Nanobody mutations at the surface of a putative zinc ribbon protein

The nanobody covered a mixed surface on its target, a putative zinc ribbon domain-containing protein. The site combined loops near the N-terminus, a central helical stretch bearing aromatic and acidic side chains, and a partly hydrophobic patch near the C-terminus. All structures and binding outcomes reported here came from computation, and none from experiment.

Target sequence: MEICSACSMPLDNEGFVSLRKDGYVFCIYCVNENKEIKSCEDIFEGGIQYFINEEHFTRDYAEKVVRKNMYILPYWQNNPAACLEGDMLTDEEFQNLFKTS

Starting nanobody: QVQLQESGGGLVQAGGSLRLSCAASGRTDGIVGMGWFRQAPGKEREFVATIRLISGVTYYTDSVKGRFTISRDNAKNTVYLQMNSLKPDDTAVYYCAAIVGFFRKSTTEENYNYWGQGTQVTVSS

Predicted structure:
């Protein structure tokens, strides 16, 4: 399944795709009205609000989850950003979020 | 590739109870939410209930609050819908659905990646 290069949102429906550029694909939430990728800070904050609203995470935990999620994505590995320099989940903790047991 | 199998539907008298089950199989890693939608004859499919598999947070449509309870058994990759105080208006095909990956709101039908075949619930007066 194709995912957003900046936030990992699933792109199984073309209606969620906003921009394809330089070998990356970006979802409608990661691109501004000028067809430019949002800042690391804006995407980070949007992800935090998602986890607060949908999962009722504390802000501190949501920051660690979102920072890890973005850090491992191809766009941010090739475009390092200061907003991702901070506490994040370990690889094991992150994998365990997606496991049902 | 996720497969969803509903069970537990049937015919019940008004005021009765049913428990629906939905088992997920295949590539279940990355499922973050599971929920139930229903479609009554001649109506659009509508959201009923959803549960976030990581946190256990639940959401319900207003017409079922206090009567229906969604729950999960993560070890079995299964969610349940306990339906109490059933009314004839609850008659519908009930569909299980799953969300893979983050950043999709779980009360919106278009955000669900995988769907079951549906199970009929009929509530007679």
């Amino acid at each position: 399944m194709e995912i957003c290069s900046a936030c990992s949102m699933p792109l199984d429906n073309e209606g969620f795709v906003s921009l394809r550029k330089d070998g990356y694909v970006f979802c409608i939430y990661c691109v501004n009205e000028n067809k430019e990728i949002k800042s690391c800070e804006d995407i980070f904050e949007g992800g935090i609000q998602y986890f607060i609203n949908e999962e009722h995470f504390t802000r501190d935990y949501a920051e660690k989850v979102v920072r890890k999620n973005m850090y491992i994505l191809p766009y941010w590995q090739n475009n390092p950003a200061a907003c991702l320099e901070g506490d994040m989940l370990t690889d094991e903790e992150f994998q365990n979020l997606f496991k049902t047991s | 590739q996720v497969q969803l199998q509903e069970s537990g539907g049937g015919l019940v008298q008004a005021g009765g109870s049913l428990r629906l089950s939905c088992a997920a199989s295949g590539r279940t890693d990355g499922i973050v939410g599971m929920g139930w939608f229903r479609q009554a004859p001649g109506k659009e499919r509508e959201f009923v209930a959803t549960i976030r598999l990581i946190s256990g947070v639940t959401y319900y449509t207003d017409s079922v609050k206090g009567r229906f309870t969604i729950s999960r058994d993560n070890a079995k990759n299964t969610v349940y819908l306990q339906m109490n105080s059933l009314k004839p208006d609850d008659t519908a095909v009930y569909y299980c659905a799953a969300i893979v990956g983050f950043f999709r709101k779980s009360t919106t039908e278009e955000n669900y990646n995988y769907w079951g075949q549906g199970t009929q619930v009929t509530v007679s007066s």

Residues were numbered sequentially along each chain, without an antibody numbering scheme. In the starting model, the nanobody's CDR3 loop lay against the target's N-terminal loops and central helix, CDR2 covered target residues 53 to 57 and reached L97, and CDR1 touched target F98. Each trial mutated the best design so far, called the template, and was compared with it.

Trial 1 changed R to L at position 104 in CDR3, and predicted affinity fell. The arginine had packed against target M9, P10 and F16, hydrogen-bonded to the P10 backbone and formed a salt bridge with D12. Leucine kept the packing and added a backbone hydrogen bond to target Y50, but lost the polar links to P10 and D12. Hydrophobic contact apparently could not replace them, and R104 was retained.

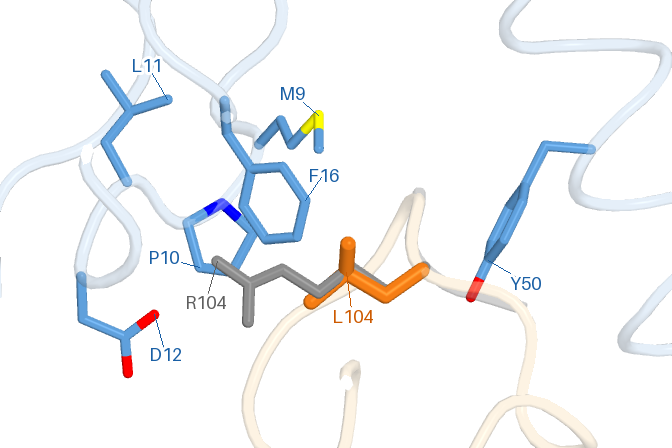
R to L at position 104 near target M9, P10, D12 and F16, with the old side chain in gray, the new one in orange and target residues in blue. The close-ups each come from a single predicted structure, whose polar contacts are dashed; the text counts only contacts that most of the models share.

In trial 2, R to Y at position 104 was strongly disfavored by the calculation. No reliable binding pose emerged, so the new contacts could not be assessed. A rigid, neutral ring was plausibly a poor substitute for a flexible chain that could lie along target M9 and still deliver a charge to D12.

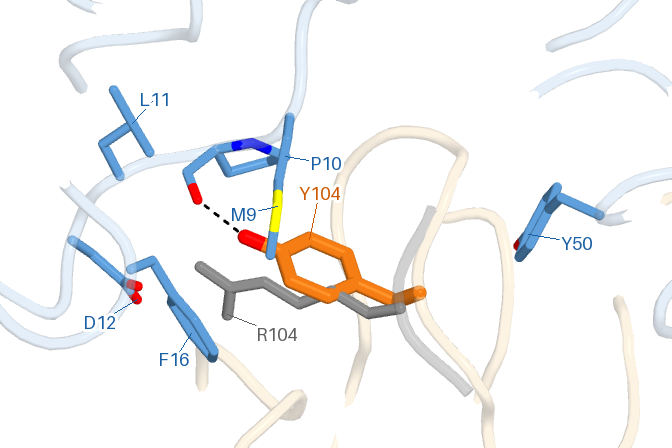
R to Y at position 104, with target M9, P10, D12 and F16.

Trial 3 combined Y to W at position 59 in CDR2 with R to Q at position 104, and the pair was predicted to impair binding severely. Tryptophan lacked the hydroxyl that suited Y59 to hydrogen bonding with the backbone of target N53 and E54, and it only grazed them. Glutamine packed against target M9 and made a backbone bond to Y50, but lost the P10, F16 and D12 interactions. Either mutation could have contributed, and neither was kept.

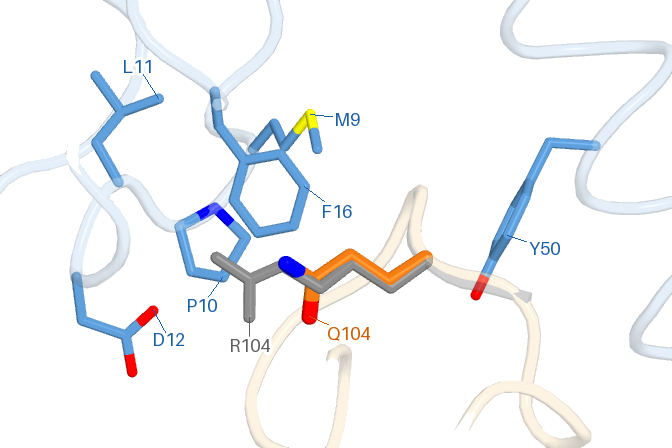
R to Q at position 104 beside target M9, P10, D12, F16 and Y50.

Trial 4 introduced I to F at position 54 in CDR2, which was predicted to stabilize the complex. Isoleucine had rested on target F57 and L97, and phenylalanine kept both while reaching N96. The broader ring probably covered this largely hydrophobic patch more fully. The nanobody's R104 also gained a backbone hydrogen bond to target Y50. This design became the template.

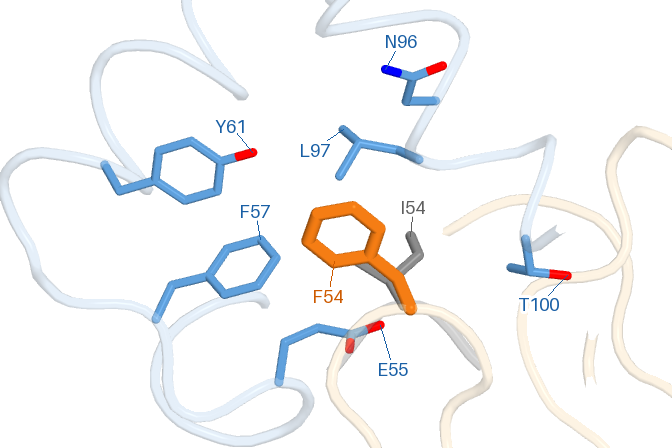
I to F at position 54 among target F57, N96 and L97.

With G to L at position 30 in CDR1 and F to Q at position 54, trial 5 produced a large fall in predicted affinity. Leucine found no lasting contact where glycine had brushed target F98. The polar glutamine lost target F57 and only skimmed N96, L97, K99 and T100. Elsewhere, nanobody V32 lost its packing on target F98, while V100 gained contact with target M1. Poorer hydrophobic coverage was a likely cause, although the mutations were not separated.

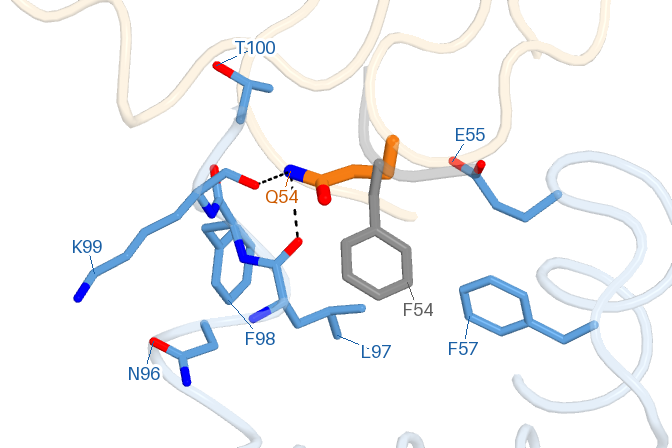
F to Q at position 54, with target F57, N96, L97, K99 and T100.

Trial 6 paired F to L at position 54 with V to Y at position 57, both in CDR2, and was predicted to destabilize the complex greatly. Leucine held target L97 but not F57 or N96, and tyrosine kept valine's contact with target H56 but not E55. Nanobody F102 also lost target L97, and R104 lost its bond to Y50. A new bond from Y59 to the target E54 backbone evidently did not compensate, and the template stood.

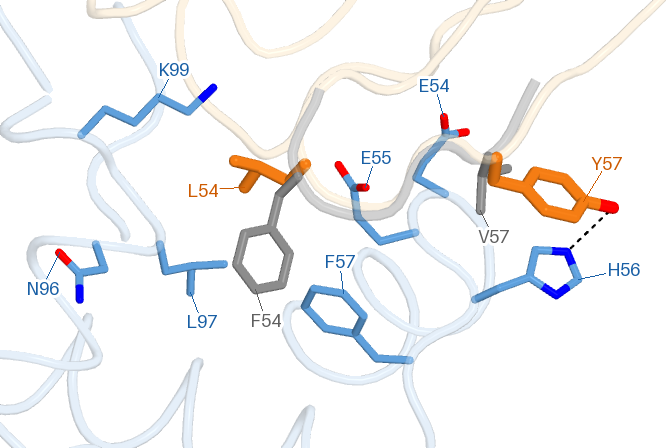
F to L at position 54 and V to Y at position 57 near target E55, H56, F57, N96 and L97.

Trial 7 made the CDR3 mutations I to M at position 99 and V to I at position 100, and predicted affinity rose. Neither residue at 99 touched the target consistently. At 100, valine had only brushed target P10, whereas the slightly larger isoleucine packed against target M1. Nanobody Y59 gained a bond to the target E54 backbone, while R52 lost its salt bridge to E54 and F103 its contact with G47. The added hydrophobic packing may have explained the gain, but neither mutation was tested alone. Both entered the template.

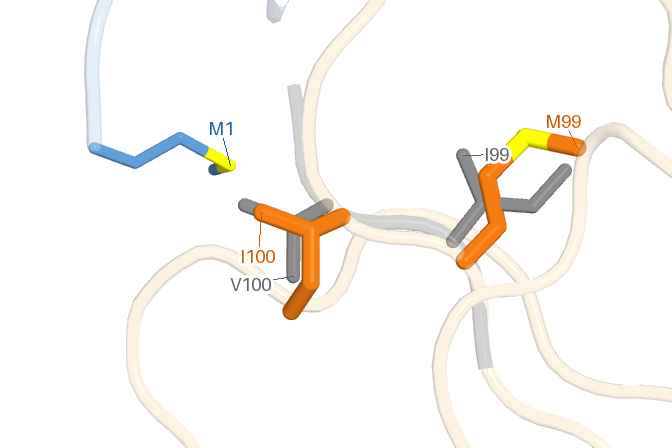
I to M at position 99 and V to I at position 100, with target M1.

In trial 8, E to P at position 109 in CDR3 left predicted affinity essentially unchanged. Neither side chain made steady contact with the target, which probably explained the tolerance, although nanobody Y59 lost a hydrogen bond to target H56. The template kept E109.

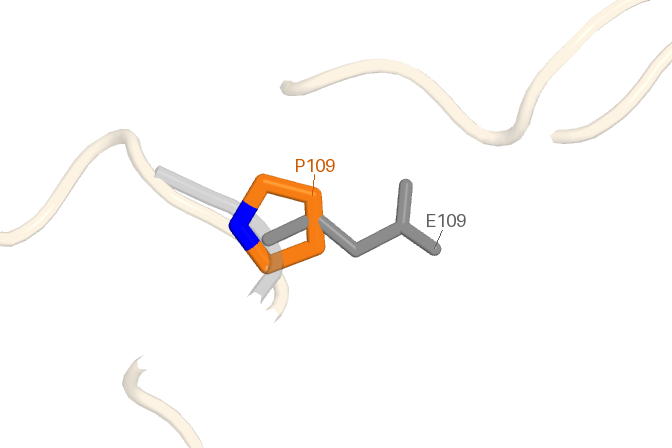
E to P at position 109, with no target residue close enough to be drawn.

Trial 9 changed F to I at position 54 and F to Y at position 103 in CDR3, a combination disfavored by the calculation. Isoleucine retained only target L97. Tyrosine preserved the ring's packing on target C7, M9, Y50 and F51 and the backbone bond to Y50, added G47, and replaced packing on N69 with a hydrogen bond. Nanobody Y59 lost its bond to target H56, and F102 lost L97. The contacts pointed to position 54 as the likelier liability, and neither mutation was adopted.

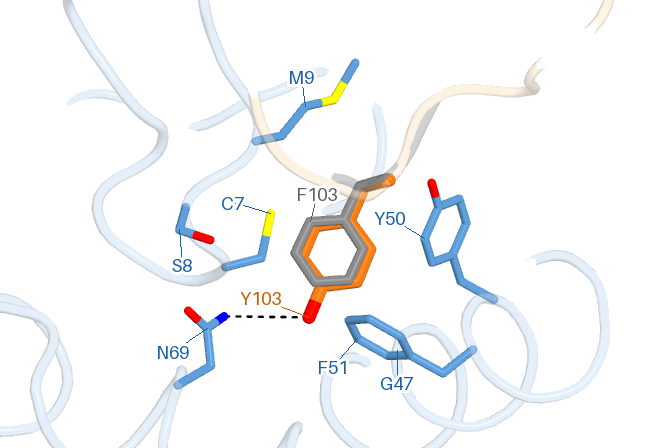
F to Y at position 103 among target C7, M9, G47, Y50, F51 and N69.

In trial 10, F to I at position 54 together with Y to S at position 59 was predicted to impair binding greatly. Isoleucine again lost target F57 and N96. Serine, apparently too short to place its hydroxyl where tyrosine had, lost the interactions with target N53, E54 and H56. Nanobody S106 also lost its hydrogen bonds to target E54, although R52 gained packing and a salt bridge there. The template was unchanged.

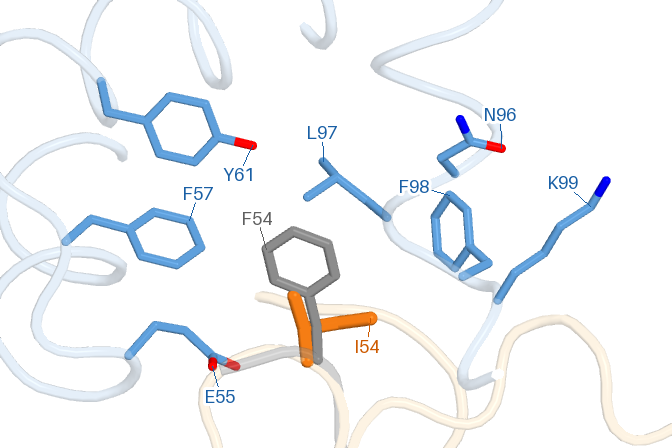
F to I at position 54 beside target F57, N96 and L97.

Trial 11 combined R to G at position 104 with N to Q at position 113 in CDR3, and predicted affinity fell sharply. In the template, both residues had engaged target D12, by a salt bridge and a hydrogen bond respectively. The mutant could not be placed on the target with confidence. Removing the arginine side chain was a plausible cause, but the effect of the longer amide at 113 remained unknown.

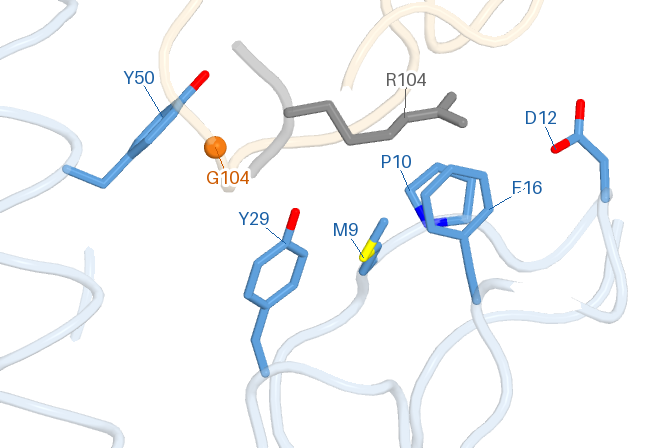
R to G at position 104, with target M9, P10, D12 and F16.

Trial 12 tested F to I at position 54 alone, and the calculation strongly disfavored it. Packing there shrank to target L97, and nanobody Y59 lost its bond to target H56. This isolated the value of the phenylalanine, which stayed in the template. The milder predicted loss in trial 9 hinted that Y103 had partly offset the same mutation, while the large loss in trial 10 could not be assigned specifically to S59.

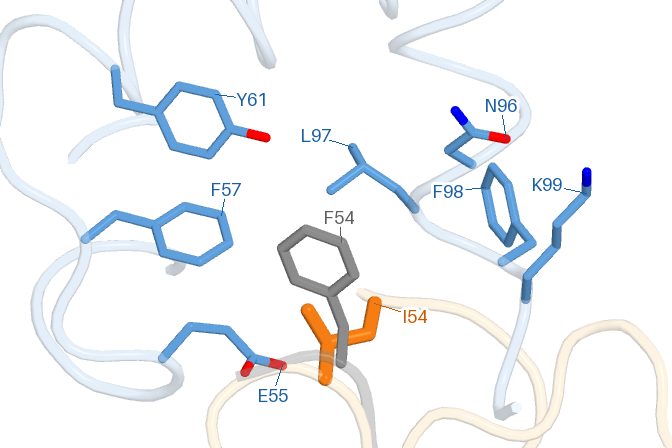
F to I at position 54 near target E55, F57, N96 and L97.

Trial 13 joined F to I at position 54 with R to P at position 104 and was predicted to destabilize the complex severely. No dependable pose was obtained. Beyond the known cost of I54, proline offered no charge for target D12 and no backbone NH for hydrogen bonding, and it may have distorted CDR3. Both mutations were discarded.

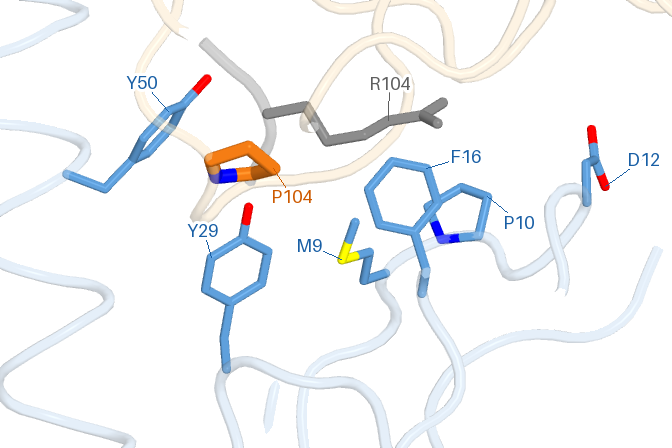
R to P at position 104 beside target M9, P10, D12 and Y50.

Trial 14 introduced V to T at position 32 in CDR1 and N to G at position 111 in CDR3, which together were predicted to improve binding. Threonine packed against target F98, where the similarly shaped valine had only grazed L97 and F98. Glycine gave up a marginal contact with target F16, but neighboring E110 now packed on that ring, and N113 reached target M1. Nanobody R52 lost its hydrogen bond to target Y50, and S106 its backbone bond to E54. Glycine may have let the loop settle differently, though the credit could not be divided. Both mutations were carried into the template.

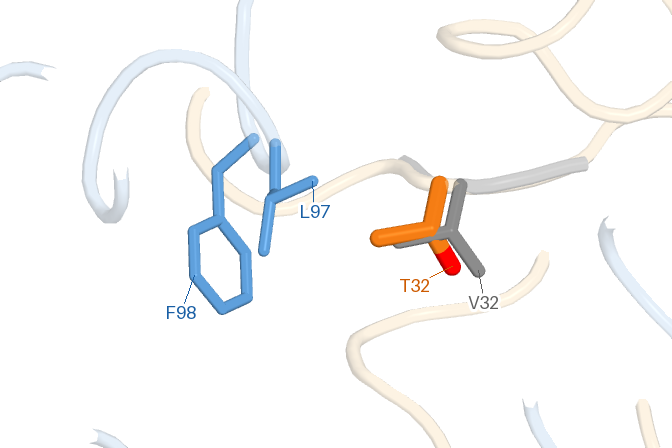
V to T at position 32, with target L97 and F98.

In trial 15, predicted affinity fell with R to Y at position 52 in CDR2 and Y to A at position 114 in CDR3. Y52 hydrogen-bonded to target Y50 and E54 and packed on E54 and E55, but lacked arginine's salt bridge to E55. Nanobody Y59 also gained packing on target E54, while alanine at 114 lost a faint contact with target M1. Charge may have mattered more than added contact on this acidic stretch, although A114 could have contributed. Neither was kept.

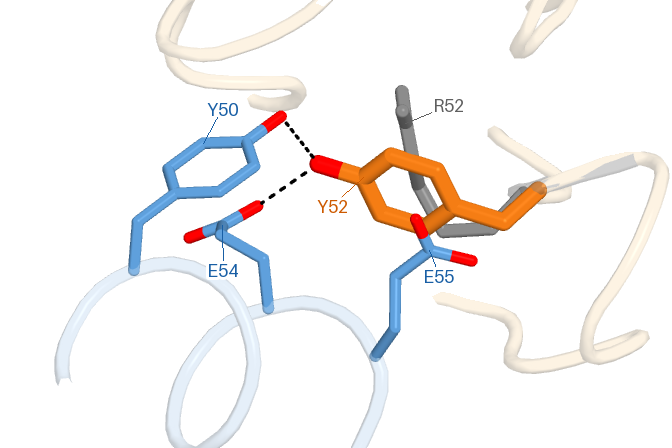
R to Y at position 52 near target Y50, E54 and E55.

Trial 16 changed K to V at position 105 and N to D at position 113, both in CDR3, and was strongly disfavored by the calculation. Valine, like lysine, only brushed target E54. Aspartate still packed on target M1, but replaced the hydrogen bond to D12 with a close approach of like charges. Nanobody R104 gained packing on target P10, and V57 lost E55. Repulsion was a likely cause, perhaps compounded by removing a positive charge near target E54, and the template stood.

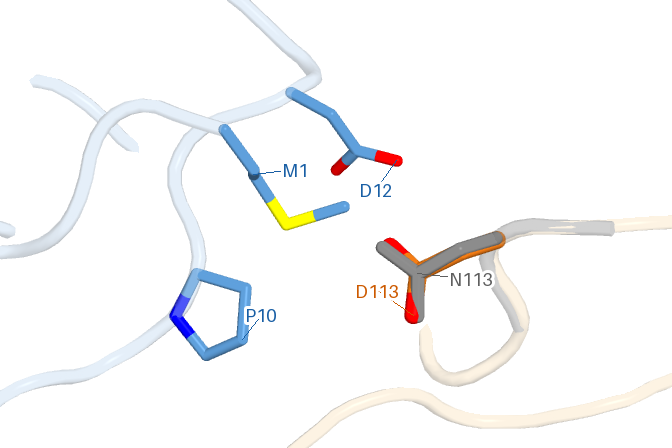
N to D at position 113, with target M1, P10 and D12.

In trial 17, G to I at position 101 in CDR3 was predicted to impair binding greatly. Glycine had lightly touched target P10 and F98. Isoleucine packed on P10, but nanobody R104 lost its packing on target M9, and N113 lost M1. The branched side chain probably crowded the loop or restricted its backbone, so G101 was retained.

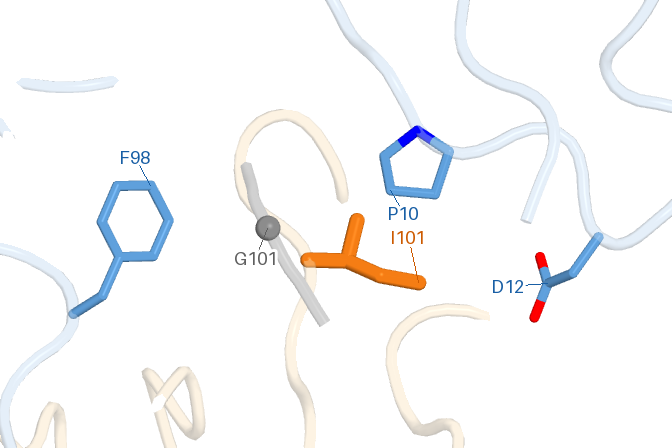
G to I at position 101 beside target P10, D12 and F98.

The best design overall came from trial 14. It carried V to T at position 32, I to F at position 54, I to M at position 99, V to I at position 100 and N to G at position 111. Its interface was modelled with confidence, and its predicted affinity was far above that of the starting nanobody.

Final nanobody: QVQLQESGGGLVQAGGSLRLSCAASGRTDGITGMGWFRQAPGKEREFVATIRLFSGVTYYTDSVKGRFTISRDNAKNTVYLQMNSLKPDDTAVYYCAAMIGFFRKSTTEEGYNYWGQGTQVTVSS

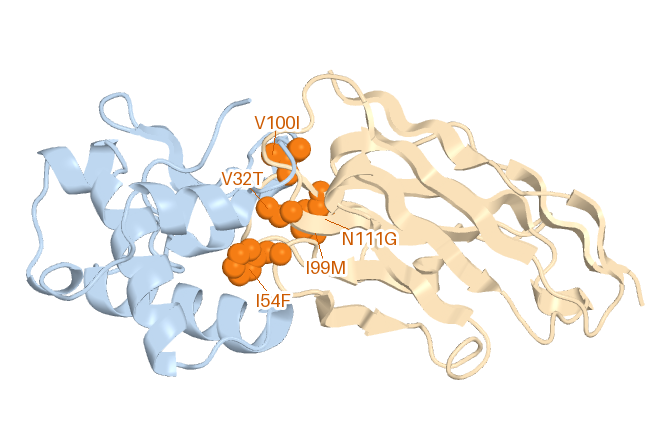
The final complex, with the target in pale blue, the nanobody in pale orange and the side chains that differ from the start as orange spheres.

For this target, the predictions favored broad hydrophobic packing flanked by polar partners for the acidic residues. Single mutations supported phenylalanine at nanobody position 54 against target F57, N96 and L97, arginine at 104 to span M9 and F16 and pair with D12, and glycine at 101. The rings of nanobody F102 and F103 covered target Y50 and F51 in the model, although the need for a ring at either position was not tested. Paired mutations gave less direct support to a positive charge at 52 for target E55, tyrosine at 59 for the N53 and E54 backbone, and asparagine at 113 for D12. They also favored T32 against target F98 together with G111, and I100 against target M1 together with M99. The calculations argued against aliphatic or polar replacements for F54, neutral residues at 104, bulk at 101 and, less directly, a negative charge beside target D12.